Reading a nanobody interface on a bacterial DUF2188 protein, one edit at a time

Our target was a bacterial protein containing a DUF2188 domain, and the binder was a nanobody, a single antibody domain that grips mostly with three loops. Everything here, structures and binding outcomes alike, came from computation, and none of it was measured at the bench. Both chains are numbered straight through from their first residue.

The target's sequence was: MTNSYAPEVQCDHSGKWYGNALRFASESEAQKNVRDLASRWTLVHNTRVVPSEDPPNYRWDDTLGLVRITGGDDKHVAPDHTATL

The nanobody we started from was: QVQLVESGGGLVQAGGSLRLSCAASGRTFDIINMGWFRQAQGKEREFVATISWSDGTTYYTNSVKGRFTISRDDATNTVYLQMNSLKPEDTAIYYCAATALRRDSYGLYIEPSEYWGQGTQVTVSS

The two are predicted to dock like this:
């Protein structure tokens, strides 16, 4: 079951996809997030958005960028050092 | 924040060797990979080699495979680029780069951050 969309990037030419804790309610918001990352960071050379069962925790505002969802999931997410989903 | 300091560049004859170092300091626990890029005069910066922090996997651009070796020393948070059989085409400024995960005010790892060293010149004379 898809509850959110998660951004992933390739940033080291290893073929690995690195994820993070961002979970957007819509695919469009996640796509805006990864496009912003690619526009600002030269290390990012590929991006994608993947479905997730996790609840949303952020939204993307066209002016403010990342905005935490009021009442969103506050669970601590451990670092993803493997960066594979 | 992560700070990266490169060293080891210089002038060398074709066929020679150099070893570049990049020492990382600051919030190094958050690093997920480190690598080397190079930029020759008049060209765009290009990827050379990378090492993943989680499992040590390495990857190289085709033109350096078999000649360059990337390695790391976790105790000192340093990566190395051993460059052997150097060619004039390897002449460039070599940059160390790192990706780390940024945390929000609630401790969530929400996006990568990139860090760059100042660059070190490698000149290979014919």
């Amino acid at each position: 079951m898809t509850n959110s969309y998660a951004p992933e990037v390739q940033c080291d030419h290893s073929g690995k996809w690195y994820g993070n804790a961002l979970r957007f309610a819509s695919e469009s918001e996640a796509q805006k997030n990864v496009r912003d990352l690619a526009s600002r960071w030269t290390l990012v050379h590929n991006t994608r958005v993947v479905p997730s069962e996790d609840p949303p925790n952020y939204r993307w505002d066209d002016t403010l960028g990342l905005v935490r969802i009021t009442g969103g999931d506050d669970k601590h997410v451990a670092p993803d050092h493997t960066a594979t989903l | 924040q992560v700070q990266l300091v490169e060293s080891g560049g210089g002038l060398v004859q074709a066929g020679g060797s150099l070893r570049l170092s990049c020492a990382a300091s600051g919030r190094t626990f958050d690093i997920i990979n480190m690598g080397w890029f190079r930029q020759a005069q008049g060209k765009e910066r290009e990827f050379v080699a990378t090492i993943s922090w989680s499992d040590g996997t390495t990857y190289y651009t085709n033109s350096v495979k078999g000649r360059f070796t990337i390695s790391r020393d976790d105790a000192t948070n340093t990566v190395y680029l051993q460059m052997n059989s150097l060619k004039p085409e390897d002449t460039a400024i070599y940059y160390c780069a790192a990706t780390a995960l940024r945390r929000d005010s609630y401790g969530l790892y929400i996006e990568p951050s990139e860090y760059w060293g100042q660059g070190t010149q490698v000149t290979v004379s014919s």

The site on the target combined strand, helix and loop. One side held Cys11, Asp12, His13 and Tyr18. The middle ran through Asn20, Ala21 and Leu22 to Tyr58 and Arg68, and the far side held Leu37, Arg40, Trp41 and Leu43. So the binder faced greasy patches broken up by charges of both signs. Its first two loops sat over the Asp12 side, while its long third loop covered the rest. We tried edits in turn, always on the best design so far, which I'll call the incumbent.

The first candidate carried Ser52→Tyr, in the binder's second loop. Ser52 made only light contact with the target's Lys16 and Tyr18. Scoring Ser52→Tyr suggested poorer binding to the target, so the incumbent stayed. The model gave no reliable placement for the new tyrosine. Its bulk may have been hard to fit where a small serine had sat.

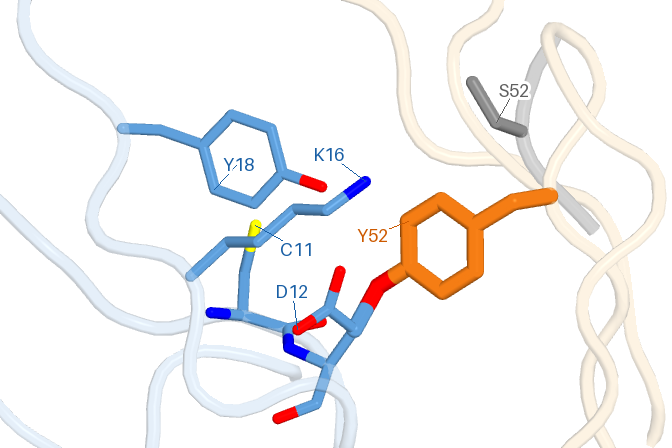
Ser52→Tyr in close-up, with the old side chain in gray, the new one in orange and the target's Cys11, Asp12, Lys16 and Tyr18 in blue. These views use one predicted model apiece and draw its polar contacts as dashes; the text goes by what most predictions agree on, which may be fewer bonds.

The next candidate paired Thr50→Asn with Leu108→Val. Thr50, in the second loop, packed against the target's Asp12 and hydrogen-bonded to its backbone. Leu108, in the third loop, lay against Ala21, His76 and Val77. The flag on this pair was a possible affinity loss, and neither edit was kept. No dependable contacts were modelled for either new residue. Valine is smaller than leucine and may have filled the greasy patch less well, but the pair can't be separated.

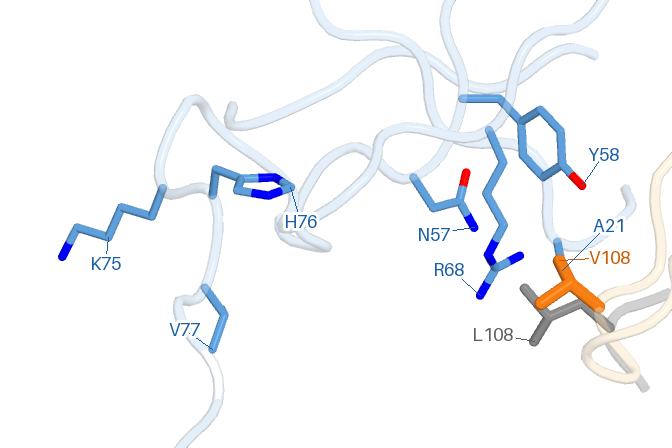
Leu108→Val in close-up, with target residues Ala21, Asn57, Tyr58, Arg68, Lys75, His76 and Val77.

Then came Asn33→Ser plus Tyr109→Gly. Asn33, in the first loop, packed on the target's Asp12. Tyr109, in the third, shared a backbone-to-backbone hydrogen bond with Ala21 and rested on Ala78. In the presence of both edits, predicted binding to the target appeared diminished, and the incumbent held. The new contacts could not be read with confidence. Both edits removed side-chain surface, and glycine also loosens a backbone, so either could have contributed.

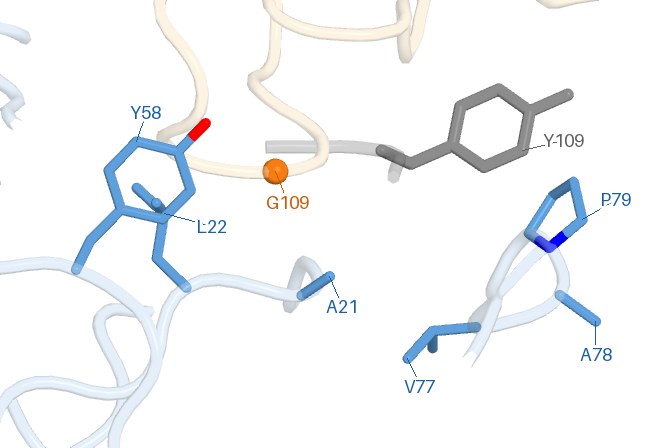
Tyr109→Gly laid onto the earlier design's pose, with target residues Ala21, Leu22, Tyr58, Val77, Ala78 and Pro79.

The same position came up again, alone, as Tyr109→Pro. The tyrosine's contacts were those just described, with Ala21 and Ala78. Scoring Tyr109→Pro suggested better binding to the target, and this candidate became the incumbent. The backbone hydrogen bond to Ala21 survived, and the proline packed on Ala21 itself. Proline is stiff, so it may have helped hold the loop in its binding shape.

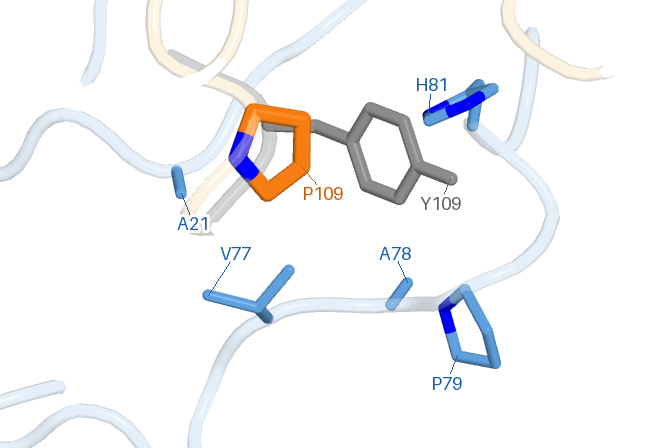
Tyr109→Pro in close-up, with target residues Ala21, Val77, Ala78, Pro79 and His81.

Four third-loop edits followed together: Thr99→Glu + Arg103→Tyr + Pro109→Phe + Ile110→Glu. Thr99 packed on the target's Cys11, and Arg103 had no steady contact. Pro109 held Ala21, and Ile110 packed on Leu22 and Tyr58 while its backbone bonded to Asn20. The flag here was a large possible loss of affinity, and all four were dropped. No trustworthy contacts emerged. Putting a charged glutamate where isoleucine had met greasy residues is a plausible culprit, though four edits at once leave the blame shared.

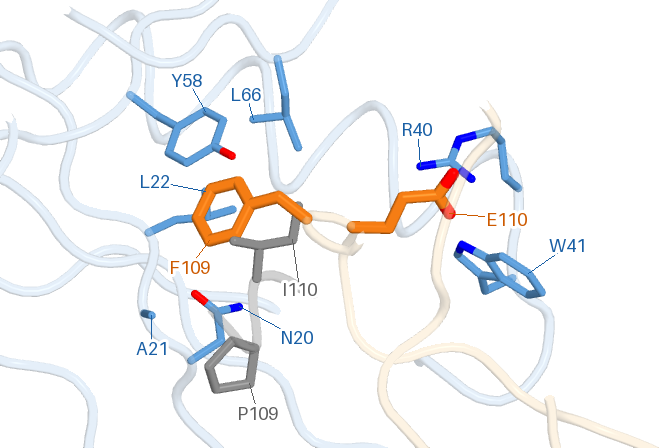
Pro109→Phe and Ile110→Glu laid onto the earlier design's pose, with target residues Asn20, Ala21, Leu22, Arg40, Trp41, Tyr58 and Leu66.

Another foursome was Asp55→Tyr + Ala98→Ile + Glu111→Gln + Ser113→Phe. Asp55 paired its charge with the target's Lys16, and Glu111 did the same with Arg40. Ala98 grazed Leu43, and Ser113 packed on Trp41. In the presence of these edits, predicted binding appeared greatly diminished, and the incumbent was unchanged. The new side chains had no reliable modelled positions. Two of the edits erased a negative charge facing a positive one, which may explain much of the drop, but no single edit was isolated.

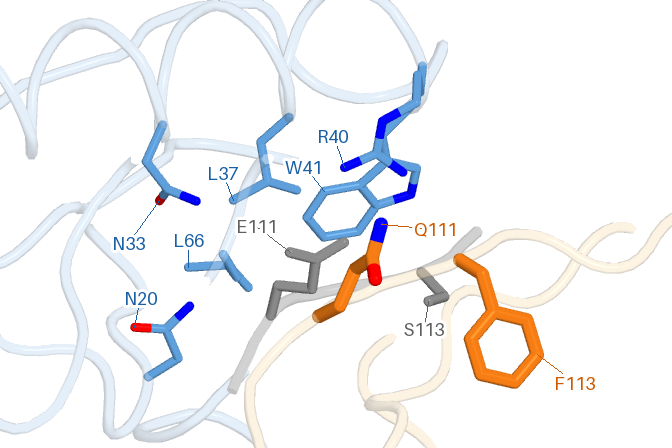
Glu111→Gln and Ser113→Phe in close-up, with target residues Asn20, Asn33, Leu37, Arg40, Trp41 and Leu66.

Next we had Asn33→Val plus Tyr59→Phe. Asn33 hydrogen-bonded to the target's Asp12 and packed on it, while Tyr59 packed on His13. Scoring the pair suggested better binding, and both edits were carried forward. Val33 gave up the hydrogen bond but packed on Cys11, Asp12 and Tyr18; Phe59 stayed on His13. The backbone bond from Ile110 to Asn20 was lost. The wider apolar contact at position 33 may have outweighed the losses, although Phe59 could have had a share.

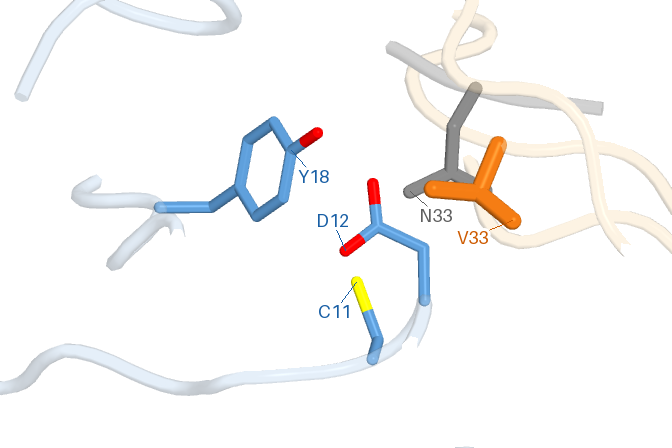
Asn33→Val in close-up, with target residues Cys11, Asp12 and Tyr18.

Leu108→Arg was then tried by itself. In this incumbent, Leu108 packed on the target's Ala21 and Val77. The flag on Leu108→Arg was a large possible affinity loss, and it was set aside. The arginine could not be placed with confidence. A likely reason is that a charged side chain suits that apolar pair badly.

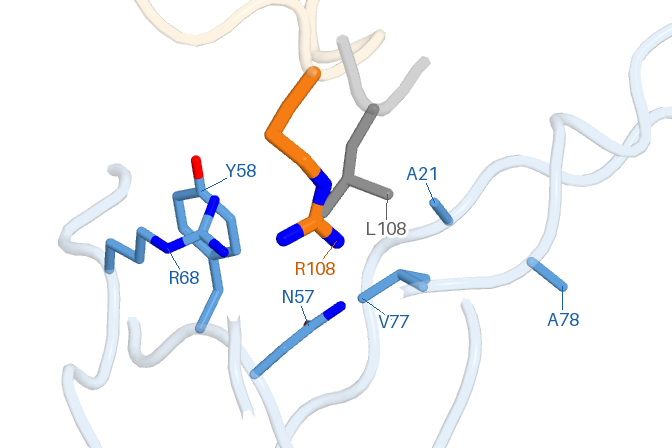
Leu108→Arg laid onto the earlier design's pose, with target residues Ala21, Asn57, Tyr58, Arg68, Val77 and Ala78.

Leu108→Arg returned with a partner, Leu101→Asp. Leu101 packed on the target's Thr82, and Leu108 sat as before. In the presence of both, predicted binding again appeared much diminished, and the incumbent stayed. The binder shifted, neither new residue kept a steady contact, and the charge pairs from Asp55 to Lys16 and Glu111 to Arg40 were lost. The arginine had fared just as badly alone, so this result says little about Asp101.

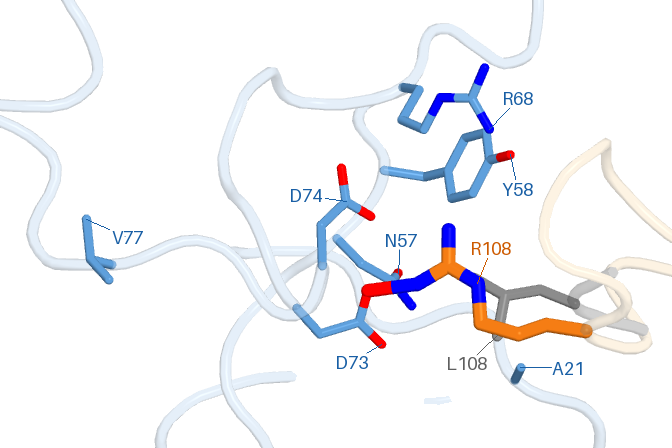
Leu108→Arg in close-up, with target residues Ala21, Asn57, Tyr58, Arg68, Asp73, Asp74 and Val77.

Leu101→Asp appeared again, now in Thr28→Asn + Thr99→Ile + Leu101→Asp + Ile110→Leu. Thr28 had no steady contact. Thr99 packed on the target's Cys11, Leu101 on Thr82, and Ile110 on Leu22 and Tyr58. Scoring the set suggested better binding, and all four edits joined the incumbent. The binder shifted again. Ile99 now reached Cys11, Trp41 and Leu43, while Asp101 packed on Asn20 and Ala21 and hydrogen-bonded to Ala21's backbone. Leu110 touched its neighbors only lightly, and Asn28 touched nothing steadily. The gain may have come from the new contacts at 99 and 101, but the set was never split.

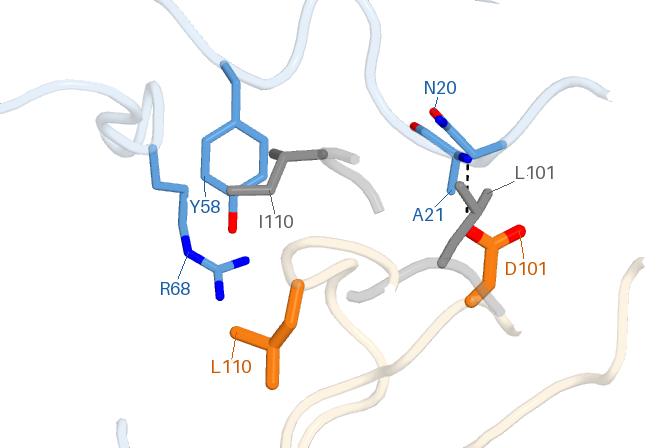
Ile110→Leu and Leu101→Asp, with the old binder laid onto the new pose and target residues Asn20, Ala21, Tyr58 and Arg68.

Asp104→Tyr went in alone. In the new pose, Asp104 formed a salt bridge with the target's Arg68. The flag on Asp104→Tyr was a large possible affinity loss, and the aspartate stayed. Tyr104 packed on Ala78 instead, and the pose moved, with first-loop contacts reshuffled around Cys11, Asp12 and Tyr18. Tyrosine carries no charge to answer Arg68, which probably mattered.

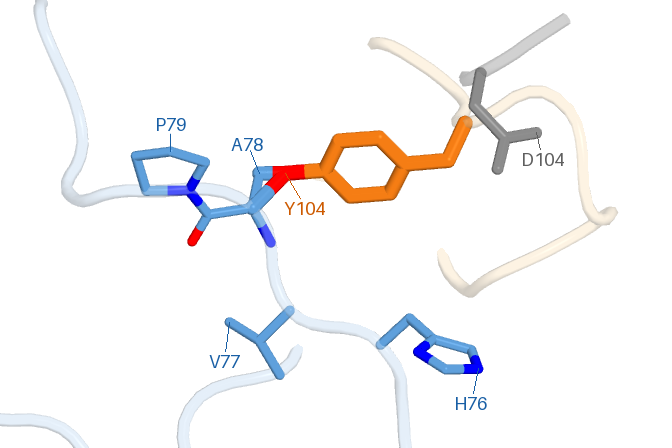
Asp104→Tyr, with the old binder laid onto the new pose and target residues His76, Val77, Ala78 and Pro79.

The following candidate joined Ser52→Tyr, seen earlier, to Asp104→His. Ser52 now packed on the target's Lys16, and Asp104 still paired with Arg68. In the presence of the two edits, predicted binding appeared far weaker, and neither was kept. The model offered no firm position for either side chain. Histidine also lacks the aspartate's negative charge, a likely part of the problem, with Tyr52 perhaps adding to it.

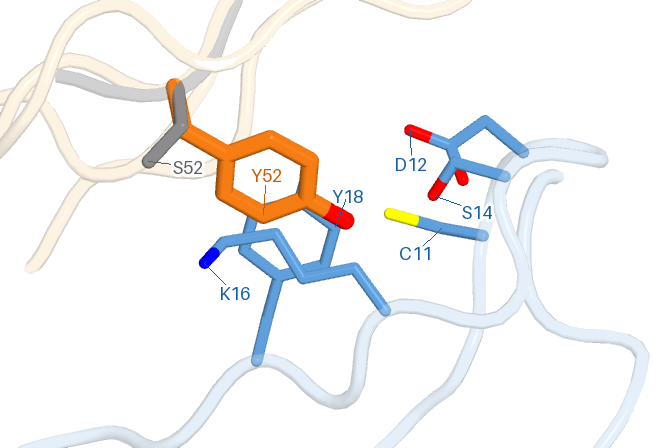
Ser52→Tyr laid onto the earlier design's pose, with target residues Cys11, Asp12, Ser14, Lys16 and Tyr18.

Leu108→Trp came next. Since the shift, Leu108 had packed on the target's Arg68. Scoring Leu108→Trp suggested essentially unchanged binding, so the incumbent was retained. Trp108 also packed on Arg68, but the backbone bond from Pro109 to Arg68 disappeared. Extra aromatic surface may simply have offset that loss.

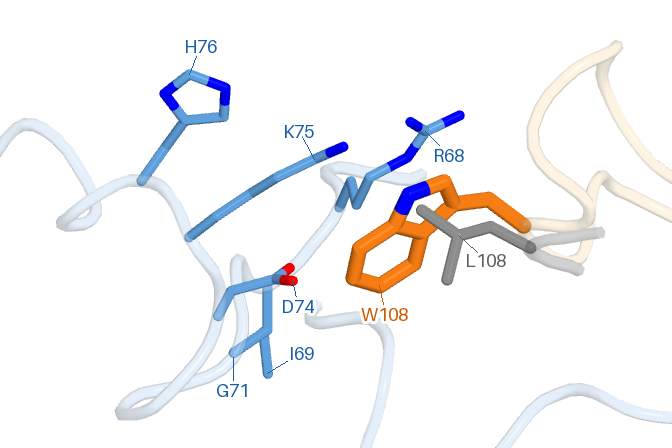
Leu108→Trp in close-up, with target residues Arg68, Ile69, Gly71, Asp74, Lys75 and His76.

Leu108→Phe tested a smaller ring against the same leucine and the same Arg68 contact. Its flag was a possible no-op for affinity, and leucine stayed. Phe108 packed on Arg68 and added Tyr58, while the Pro109 bond to Arg68 was again lost. A similar trade seems likely.

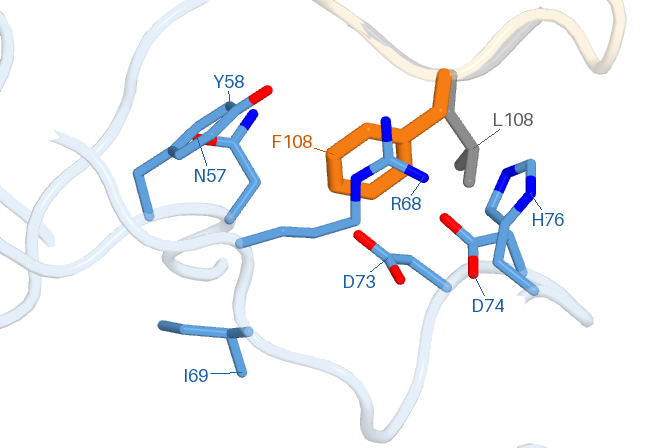
Leu108→Phe in close-up, with target residues Asn57, Tyr58, Arg68, Ile69, Asp73, Asp74 and His76.

Asp101→Glu kept the charge and lengthened the side chain. Asp101 packed on the target's Asn20 and Ala21 and bonded to Ala21's backbone. In the presence of Asp101→Glu, predicted binding appeared greatly diminished, and the aspartate remained. Glu101 kept the hydrogen bond but lost the packing, and Ile99 lost Leu43. The extra length may have spoiled a close fit, though the modelled changes look modest for so large a drop.

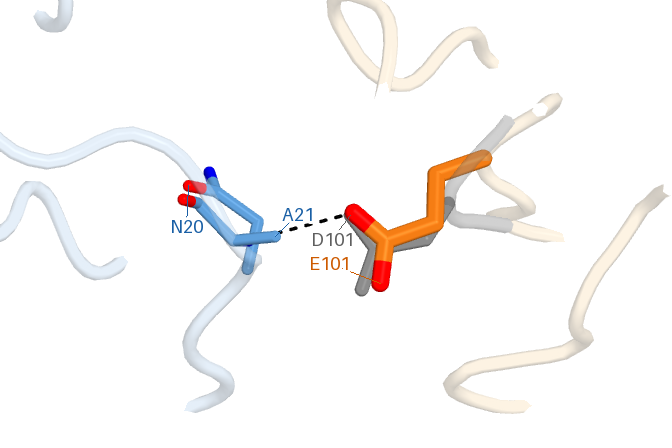
Asp101→Glu in close-up, with target residues Asn20 and Ala21.

Then came Ser105→Thr plus Glu111→Arg. Ser105 had no steady contact. Glu111 paired with the target's Arg40 and packed on Leu37 and Leu66, despite lying near the like-charged Asp36. Scoring the pair suggested far poorer binding, and the incumbent stood. The binder settled in a different pose, with Arg111 just brushing Ala78 and Thr105 still without a steady contact. Reversing the charge opposite Arg40 is the likeliest cause, though Ser105→Thr was not tested apart.

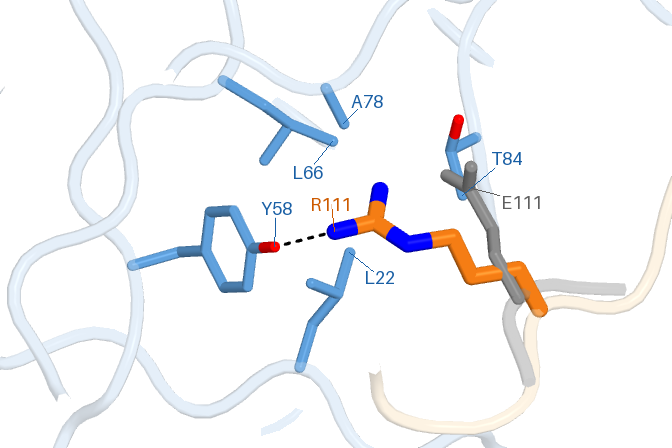
Glu111→Arg, with the old binder laid onto the new pose and target residues Leu22, Tyr58, Leu66, Ala78 and Thr84.

That leaves the incumbent from the Thr28→Asn set as the overall best, predicted to bind far better than the starting design. It carries Thr28→Asn, Asn33→Val, Tyr59→Phe, Thr99→Ile, Leu101→Asp, Tyr109→Pro and Ile110→Leu: QVQLVESGGGLVQAGGSLRLSCAASGRNFDIIVMGWFRQAQGKEREFVATISWSDGTTFYTNSVKGRFTISRDDATNTVYLQMNSLKPEDTAIYYCAAIADRRDSYGLPLEPSEYWGQGTQVTVSS

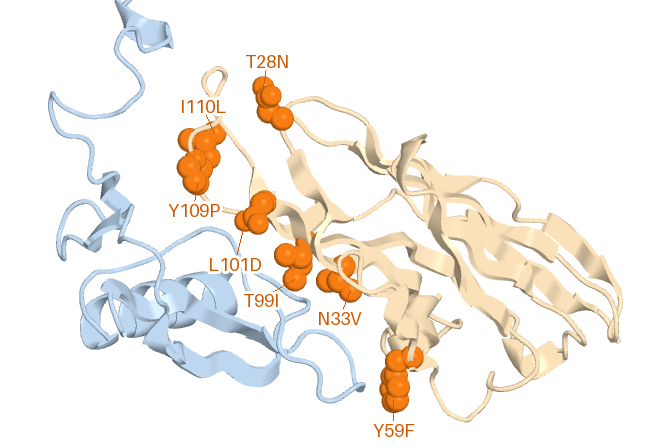
The whole final complex, with the target in pale blue, the binder in pale orange and the side chains that differ from the start as orange spheres.

So what does this target want from a binder? The predictions favor acids facing its arginines: Asp104 toward Arg68, and Glu111 toward Arg40. Losing the negative charge at 104 was costly alone; at 111 it was costly only in mixed sets. Position 101 favors aspartate, and even glutamate was predicted to be much worse. Near Cys11, apolar side chains look suited to positions 33 and 99, though both arrived with other edits. Position 108 wants a sizeable apolar side chain; leucine, tryptophan and phenylalanine scored alike, while arginine should be avoided. Position 109 favors proline over tyrosine, and position 52 is better left small. Thr50 at Asp12, Asp55 at Lys16 and Glu114 at Thr42 and Leu43 also hold modelled polar contacts. The first two were changed only alongside other edits and Glu114 never was, so keeping them is the cautious choice.